# Mutating a minibinder against a Rhizobium BON domain-containing protein

Target, a BON domain-containing protein from Rhizobium: MVFKPGTFFGEQPEIEVEFKNHAKLEEDIANALAVAGGIDAADVNVTVDGAGVVLSGSVATQEEIARATAVAEAISGTHPVRNDIAIG

Starting binder: DDEDIEEIIRILREIISIIRRTISIVIRNGSSSESIRAIKAAIVIIKVKLQNAIRLLERRLNQ

This is the structural model for those sequences.
């Protein structure tokens, strides 16, 4: 019979780790967008949740949307990237 | 709790550091294109850091 300690930490540690992992990925993508050439990302928002990475906000051109998406995809690992960026 | 507050404080210090470095770049370069790029980069990063600080505050308020 396998005995395991109680699950006192299971819920809290898992939620805390997922929260920190999402925040870290958001920051990594934001940093990459900030240094990428050819994107004015000041109005781009990066949000990560259980479904993946969402890019939103606005940029000036369709080329910038594609570039921002590619930058995020290079970093997102297994997280899908959804592009909700508008041209503004 | 105290860990969330410490993390919020750490985030705010990082934001202040980014602002100081950005101002230094603007003062040093005087060039509008390089200075504008530094400001735009800072905005992207600061927004995400503020999002995360706000989430920590909201989590604390919901306890």
């Amino acid at each position: 019979m396998v005995f395991k300690p109680g699950t006192f930490f299971g819920e809290q540690p898992e939620i805390e780790v997922e929260f920190k992992n999402h925040a870290k990925l958001e920051e990594d993508i934001a940093n990459a967008l900030a240094v990428a050439g050819g994107i004015d990302a000041a109005d781009v928002n990066v949000t990560v949740d259980g479904a993946g990475v969402v890019l939103s906000g606005s940029v000036a051109t369709q080329e910038e949307i594609a570039r921002a998406t590619a930058v995020a995809e290079a970093i997102s690992g297994t997280h899908p990237v959804r592009n909700d960026i508008a041209i503004g | 709790d105290d860990e969330d507050i410490e993390e919020i404080i750490r985030i705010l210090r990082e934001i202040i550091s980014i602002i100081r470095r950005t101002i230094s770049i603007v003062i040093r370069n005087g060039s509008s294109s390089e200075s504008i790029r530094a400001i735009k980069a800072a905005i992207v990063i600061i927004k995400v850091k503020l999002q995360n600080a706000i989430r920590l505050l909201e989590r604390r308020l919901n306890q």

All structures were computed, and every effect came from comparing predicted interfaces rather than from measurement.

## 1. A41L, K49N and N52Y

Introduced into the binder, A41L, K49N and N52Y gave a lower predicted affinity. In binder helix 2, A41 and N52 had rested against target A34 and A23, respectively, while K49 formed a salt bridge with target E27. The variant could not be placed reliably, and the starting binder remained the parent sequence.

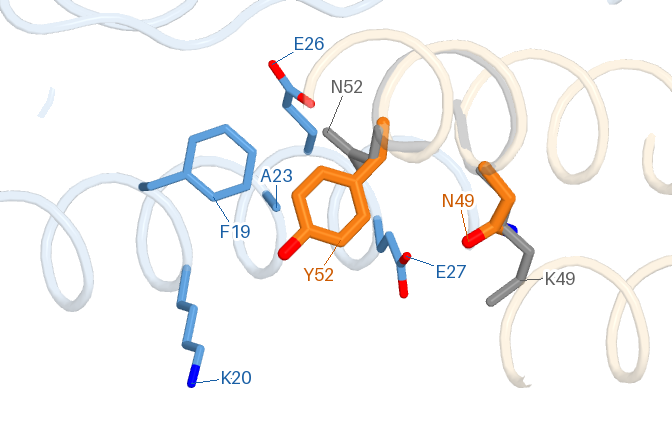
N52Y and K49N, overlaid on the parent pose near target F19, A23 and E27, with old side chains gray, new ones orange and target residues blue. Throughout, dashed lines are the polar contacts of just the one model drawn; only those that persist from model to model count as bonds in the text.

## 2. K49Y

In this binder, K49Y alone reduced predicted binding. No dependable pose emerged, but neutral tyrosine cannot replace lysine's salt bridge to target E27, suggesting that this charge pair mattered.

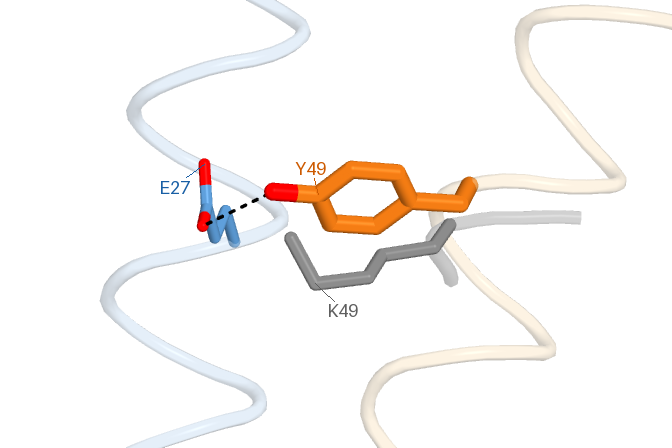
K49Y beside target E27.

## 3. E3Q, A41T and K47Y

The variant with E3Q, A41T and K47Y was predicted to lose affinity. Binder E3 had made no stable contact, A41 had touched target A34, and K47 had hydrogen-bonded to target N45 and the backbone of target A42. A rigid ring might not reproduce those bonds, although the new pose was uncertain.

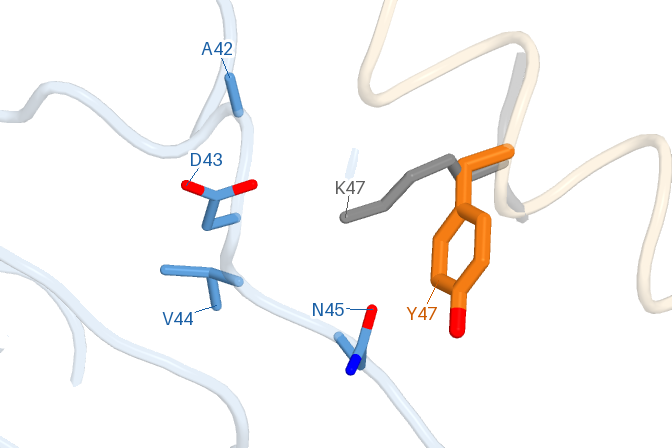
K47Y, overlaid on the parent pose near target A42 and N45.

## 4. A41T, V44A and Q51R

Introduced into the parent sequence, A41T, V44A and Q51R produced a loss in modelled binding. Binder V44 had packed against target A30 and A41, a nonpolar patch that alanine would probably cover less fully. Binder A41's contact and Q51's hydrogen bond to the target V46 backbone were also at stake, and no reliable pose distinguished these possibilities.

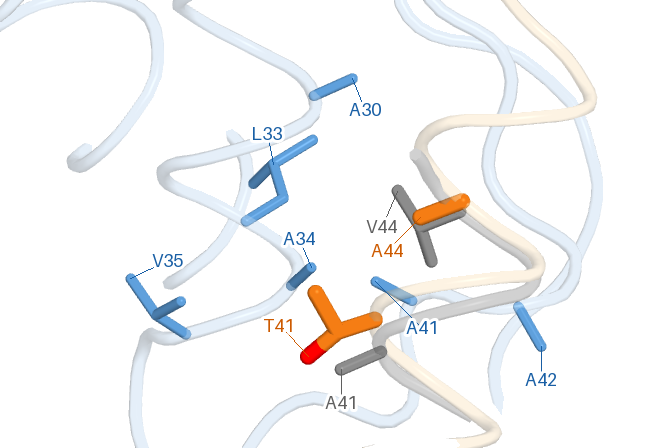
V44A and A41T near target A30, A34 and A41.

## 5. A41F, I45V and K47I

Predicted affinity was compromised when A41F, I45V and K47I entered the binder. Binder A41 and I45 had both met target A34, with I45 also touching target N31. The new contacts were unresolved, but an isoleucine side chain could not supply K47's hydrogen bonds.

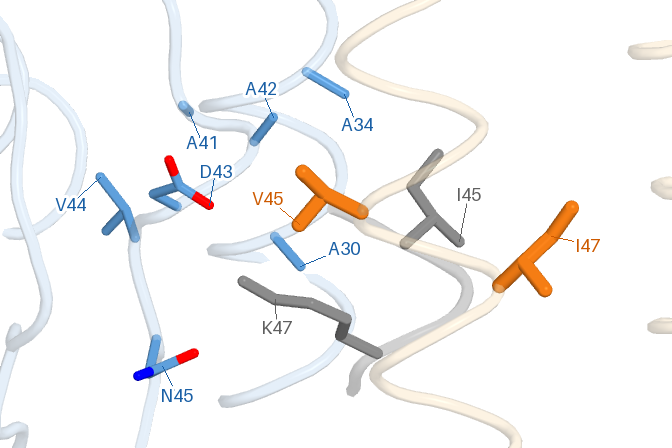
K47I and I45V, overlaid on the parent pose near target A34, A42 and N45.

## 6. A41W, K49H and N52H

In this binder, A41W, K49H and N52H weakened computed binding. Tryptophan may have been too bulky beside target A34, and mostly neutral histidine was probably a poor partner for target E27. Without a credible pose, neither effect could be separated from the change opposite target A23.

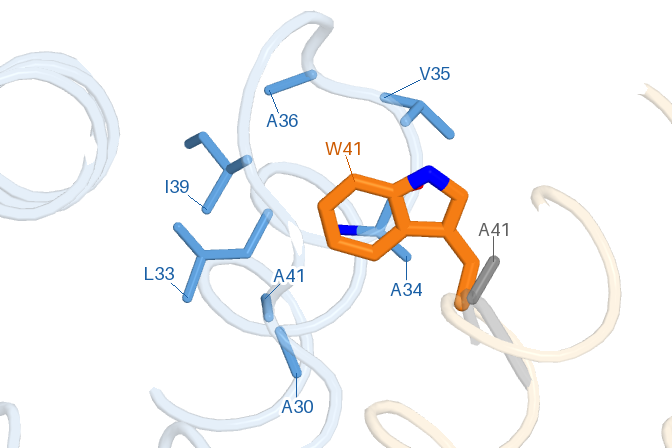
A41W, overlaid on the parent pose near target L33, A34 and V35.

## 7. D1S, I27R and V44I

The variant carrying D1S, I27R and V44I gained predicted affinity and became the parent sequence. Binder I44 kept valine's contacts with target A30 and A41 and added target A34 and A42, while binder K49 gained packing against target E27. Binder positions 1 and 27 made no lasting contact before or after. Fuller coverage of the alanine patch by one extra carbon was therefore the likeliest explanation, although V44I was not tested alone.

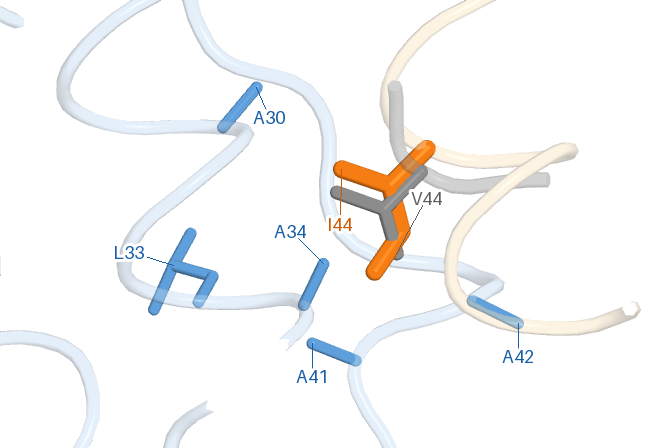
V44I among target A30, A34, A41 and A42.

## 8. I45M, K47E and R55L

Added to the parent sequence, I45M, K47E and R55L produced a large predicted loss in binding. Binder I45 had touched target N31, K47 had donated hydrogen bonds to the target A42 and V44 backbones, and R55 had lain against target F19 while pairing with target E26. The variant had no trustworthy pose, plausibly because glutamate cannot donate those bonds and leucine cannot form a salt bridge.

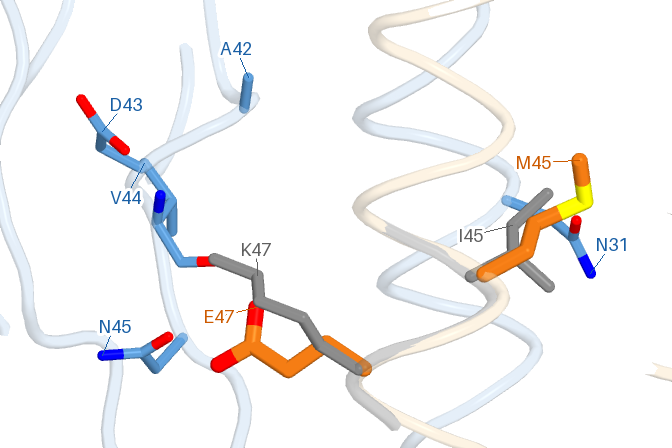
I45M and K47E, overlaid on the parent pose near target N31, A42, V44 and N45.

## 9. I44V, Q51S and R59K

Together, I44V, Q51S and R59K gave a much lower computed affinity. Binder I44 had covered the alanine patch, Q51 had hydrogen-bonded to target E26 and the target V46 backbone, and R59 had paired with target E16. Shorter side chains may have lacked the necessary reach, but the placement was too uncertain to tell.

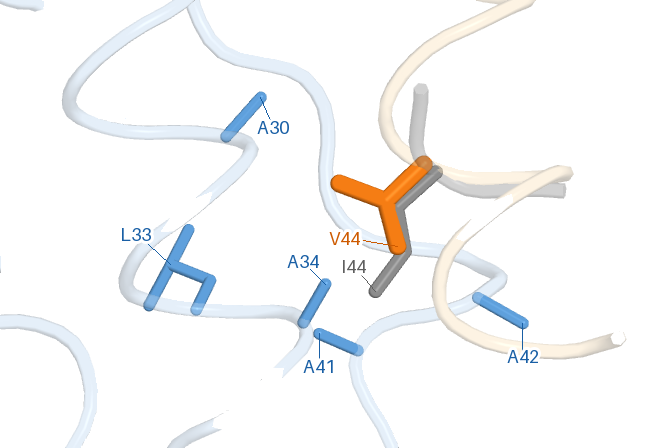
I44V among target A30, A34, A41 and A42.

## 10. D4F, I43Y and Q51K

In this binder, D4F, I43Y and Q51K boosted predicted binding, and all were carried forward. In helix 1, binder D4 had sat near the similarly charged target E16, whereas F4 packed against target E14 and I15. Binder K51 kept the bond to the target V46 backbone, formed a salt bridge with target E26 and hydrogen-bonded to target T47. Binder Y43, like isoleucine, touched target A42. The gains apparently outweighed contacts lost by binder K40, A41 and K47.

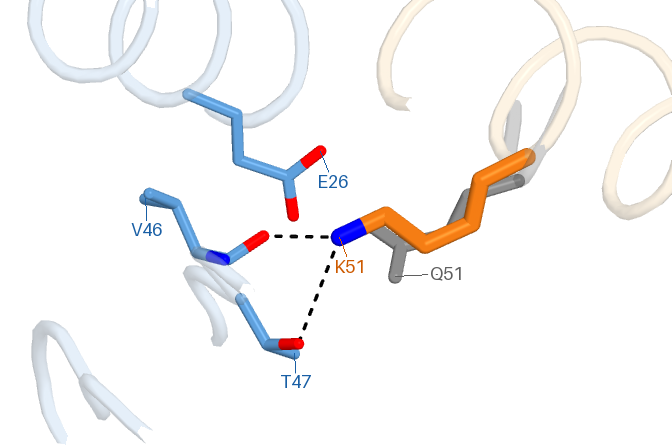
Q51K beside target E26, V46 and T47.

## 11. R59K

The R59K variant was predicted to gain affinity and became the parent sequence. Binder R59 had by now only grazed target E14, E16 and F19, whereas lysine settled against target F19. Its flexible hydrocarbon stem may have suited the ring better, offsetting binder N52's lost contact with target A23.

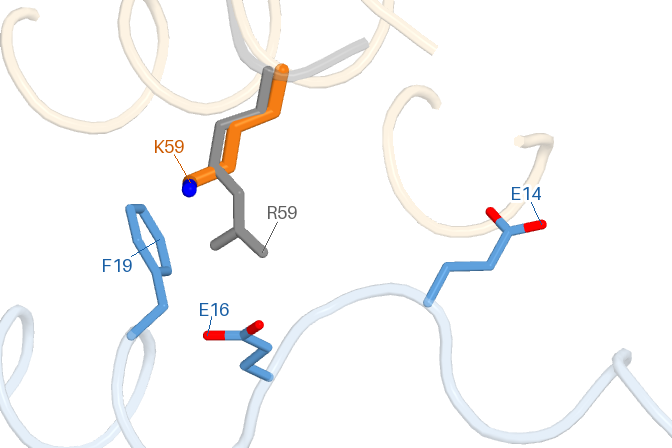
R59K near target E14, E16 and F19.

## 12. Y43I, I44V and K59R

Introduced into the parent sequence, the reversions Y43I, I44V and K59R produced a steep fall in modelled binding. Binder I43 still met target A42, but binder V44 no longer reached target A34 or A42, and R59 only brushed target F19. The pose shifted, and binder E3 lost target E14. New packing by binder A41 and V48 evidently did not compensate.

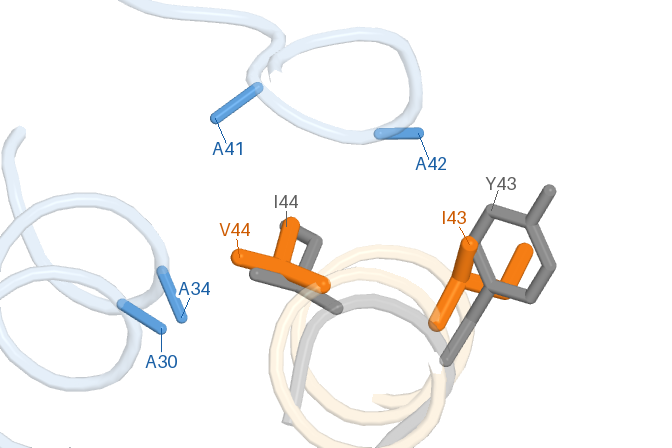
I44V and Y43I near target A30, A34, A41 and A42.

## 13. S1Q, E7N and K40M

With S1Q, E7N and K40M, the binder's expected affinity was severely compromised. Binder S1 had scarcely reached target E14, E7 had leaned on target I15, and K40 had formed a salt bridge with target D40. Losing that charge pair was one plausible cause, though no reliable pose confirmed it.

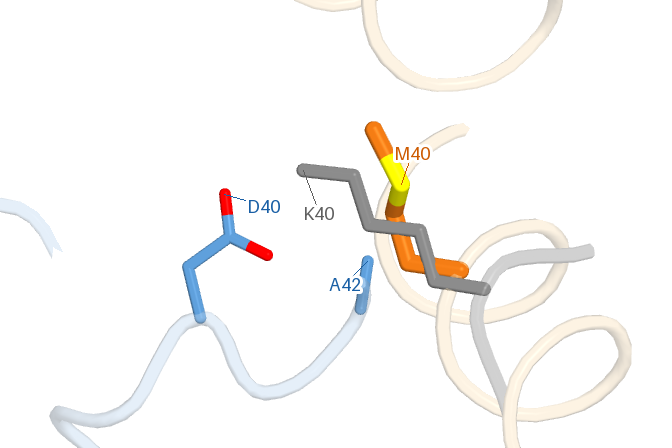
K40M near target D40 and A42.

## 14. S1H, F4D and K51R

In this binder, S1H, F4D and K51R sharply reduced predicted binding. Binder D4 gave up phenylalanine's packing and again lay near acidic target E16, while binder E3 lost target E14. Binder R51 retained the interactions with target E26 and V46 but not T47, and H1 made no stable contact. Both the lost packing and the lost hydrogen bonds may have contributed.

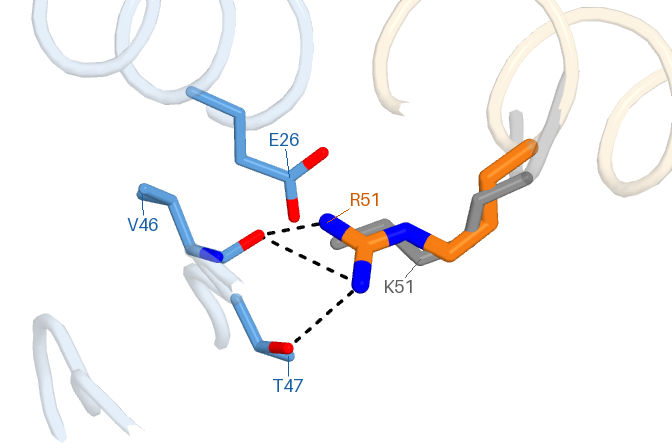
K51R beside target E26, V46 and T47.

## 15. F4D, R28A and Y43R

The variant with F4D, R28A and Y43R was predicted to lose much affinity. Binder R43 still touched target A42 and added a salt bridge to target D43, while binder position 28 stayed out of contact. However, binder D4 had no steady partner, and E3 again lost target E14. The recurrence implicated F4D, without isolating it.

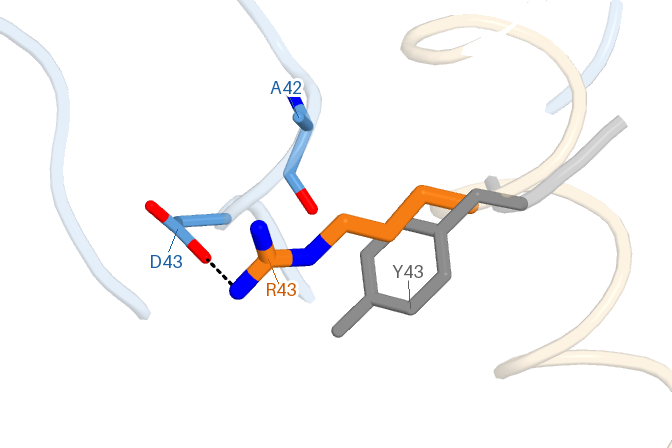
Y43R beside target A42 and D43.

## 16. E7D, K51S and N52D

Placed in the parent sequence, E7D, K51S and N52D produced a large loss in computed binding. Binder E7 had contacted target I15, K51 had linked target E26, V46 and T47, and N52 had touched target F19 and hydrogen-bonded to target E26. The pose was unresolved, but serine was probably too short, and D52 may have repelled target E26.

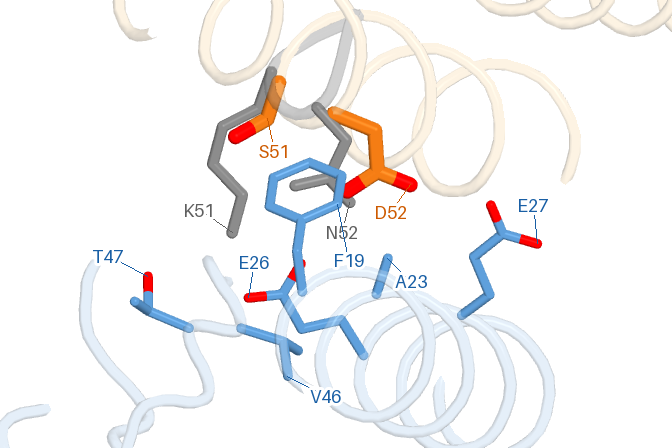
N52D and K51S, overlaid on the parent pose near target F19, E26, V46 and T47.

## What the target wants from a binder

The best design carried D1S, D4F, I27R, I43Y, V44I, Q51K and R59K. Its interface was confidently modelled, and its predicted binding was far better than at the start.

Best sequence: SDEFIEEIIRILREIISIIRRTISIVRRNGSSSESIRAIKAAYIIIKVKLKNAIRLLEKRLNQ

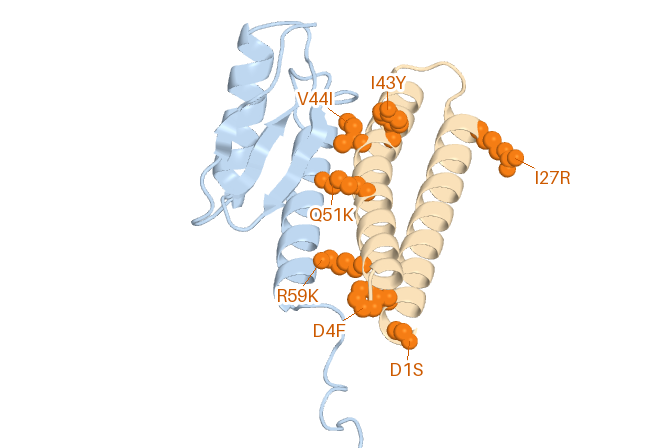
The final complex, with the target pale blue, the binder pale orange and side chains that differ from the start as orange spheres.

The predictions favored isoleucine at binder position 44, covering target A30, A34, A41 and A42, and phenylalanine at position 4, against target E14 and I15. They also favored positive side chains along helix 2: binder K40 facing target D40, K49 facing target E27, and K51 and R55 facing target E26. Binder K47 and K51 supplied long hydrogen-bond donors to the target backbone, while N52, R55, L56 and K59 gathered around target F19.

The predictions disfavored removing those positive charges, shortening binder position 44 or 51, and placing acids at position 4, 47 or 52. Every variant that enlarged binder A41 also fared worse. Only K49Y and R59K were tested alone, so the other preferences remained inferences from contacts and combined mutations.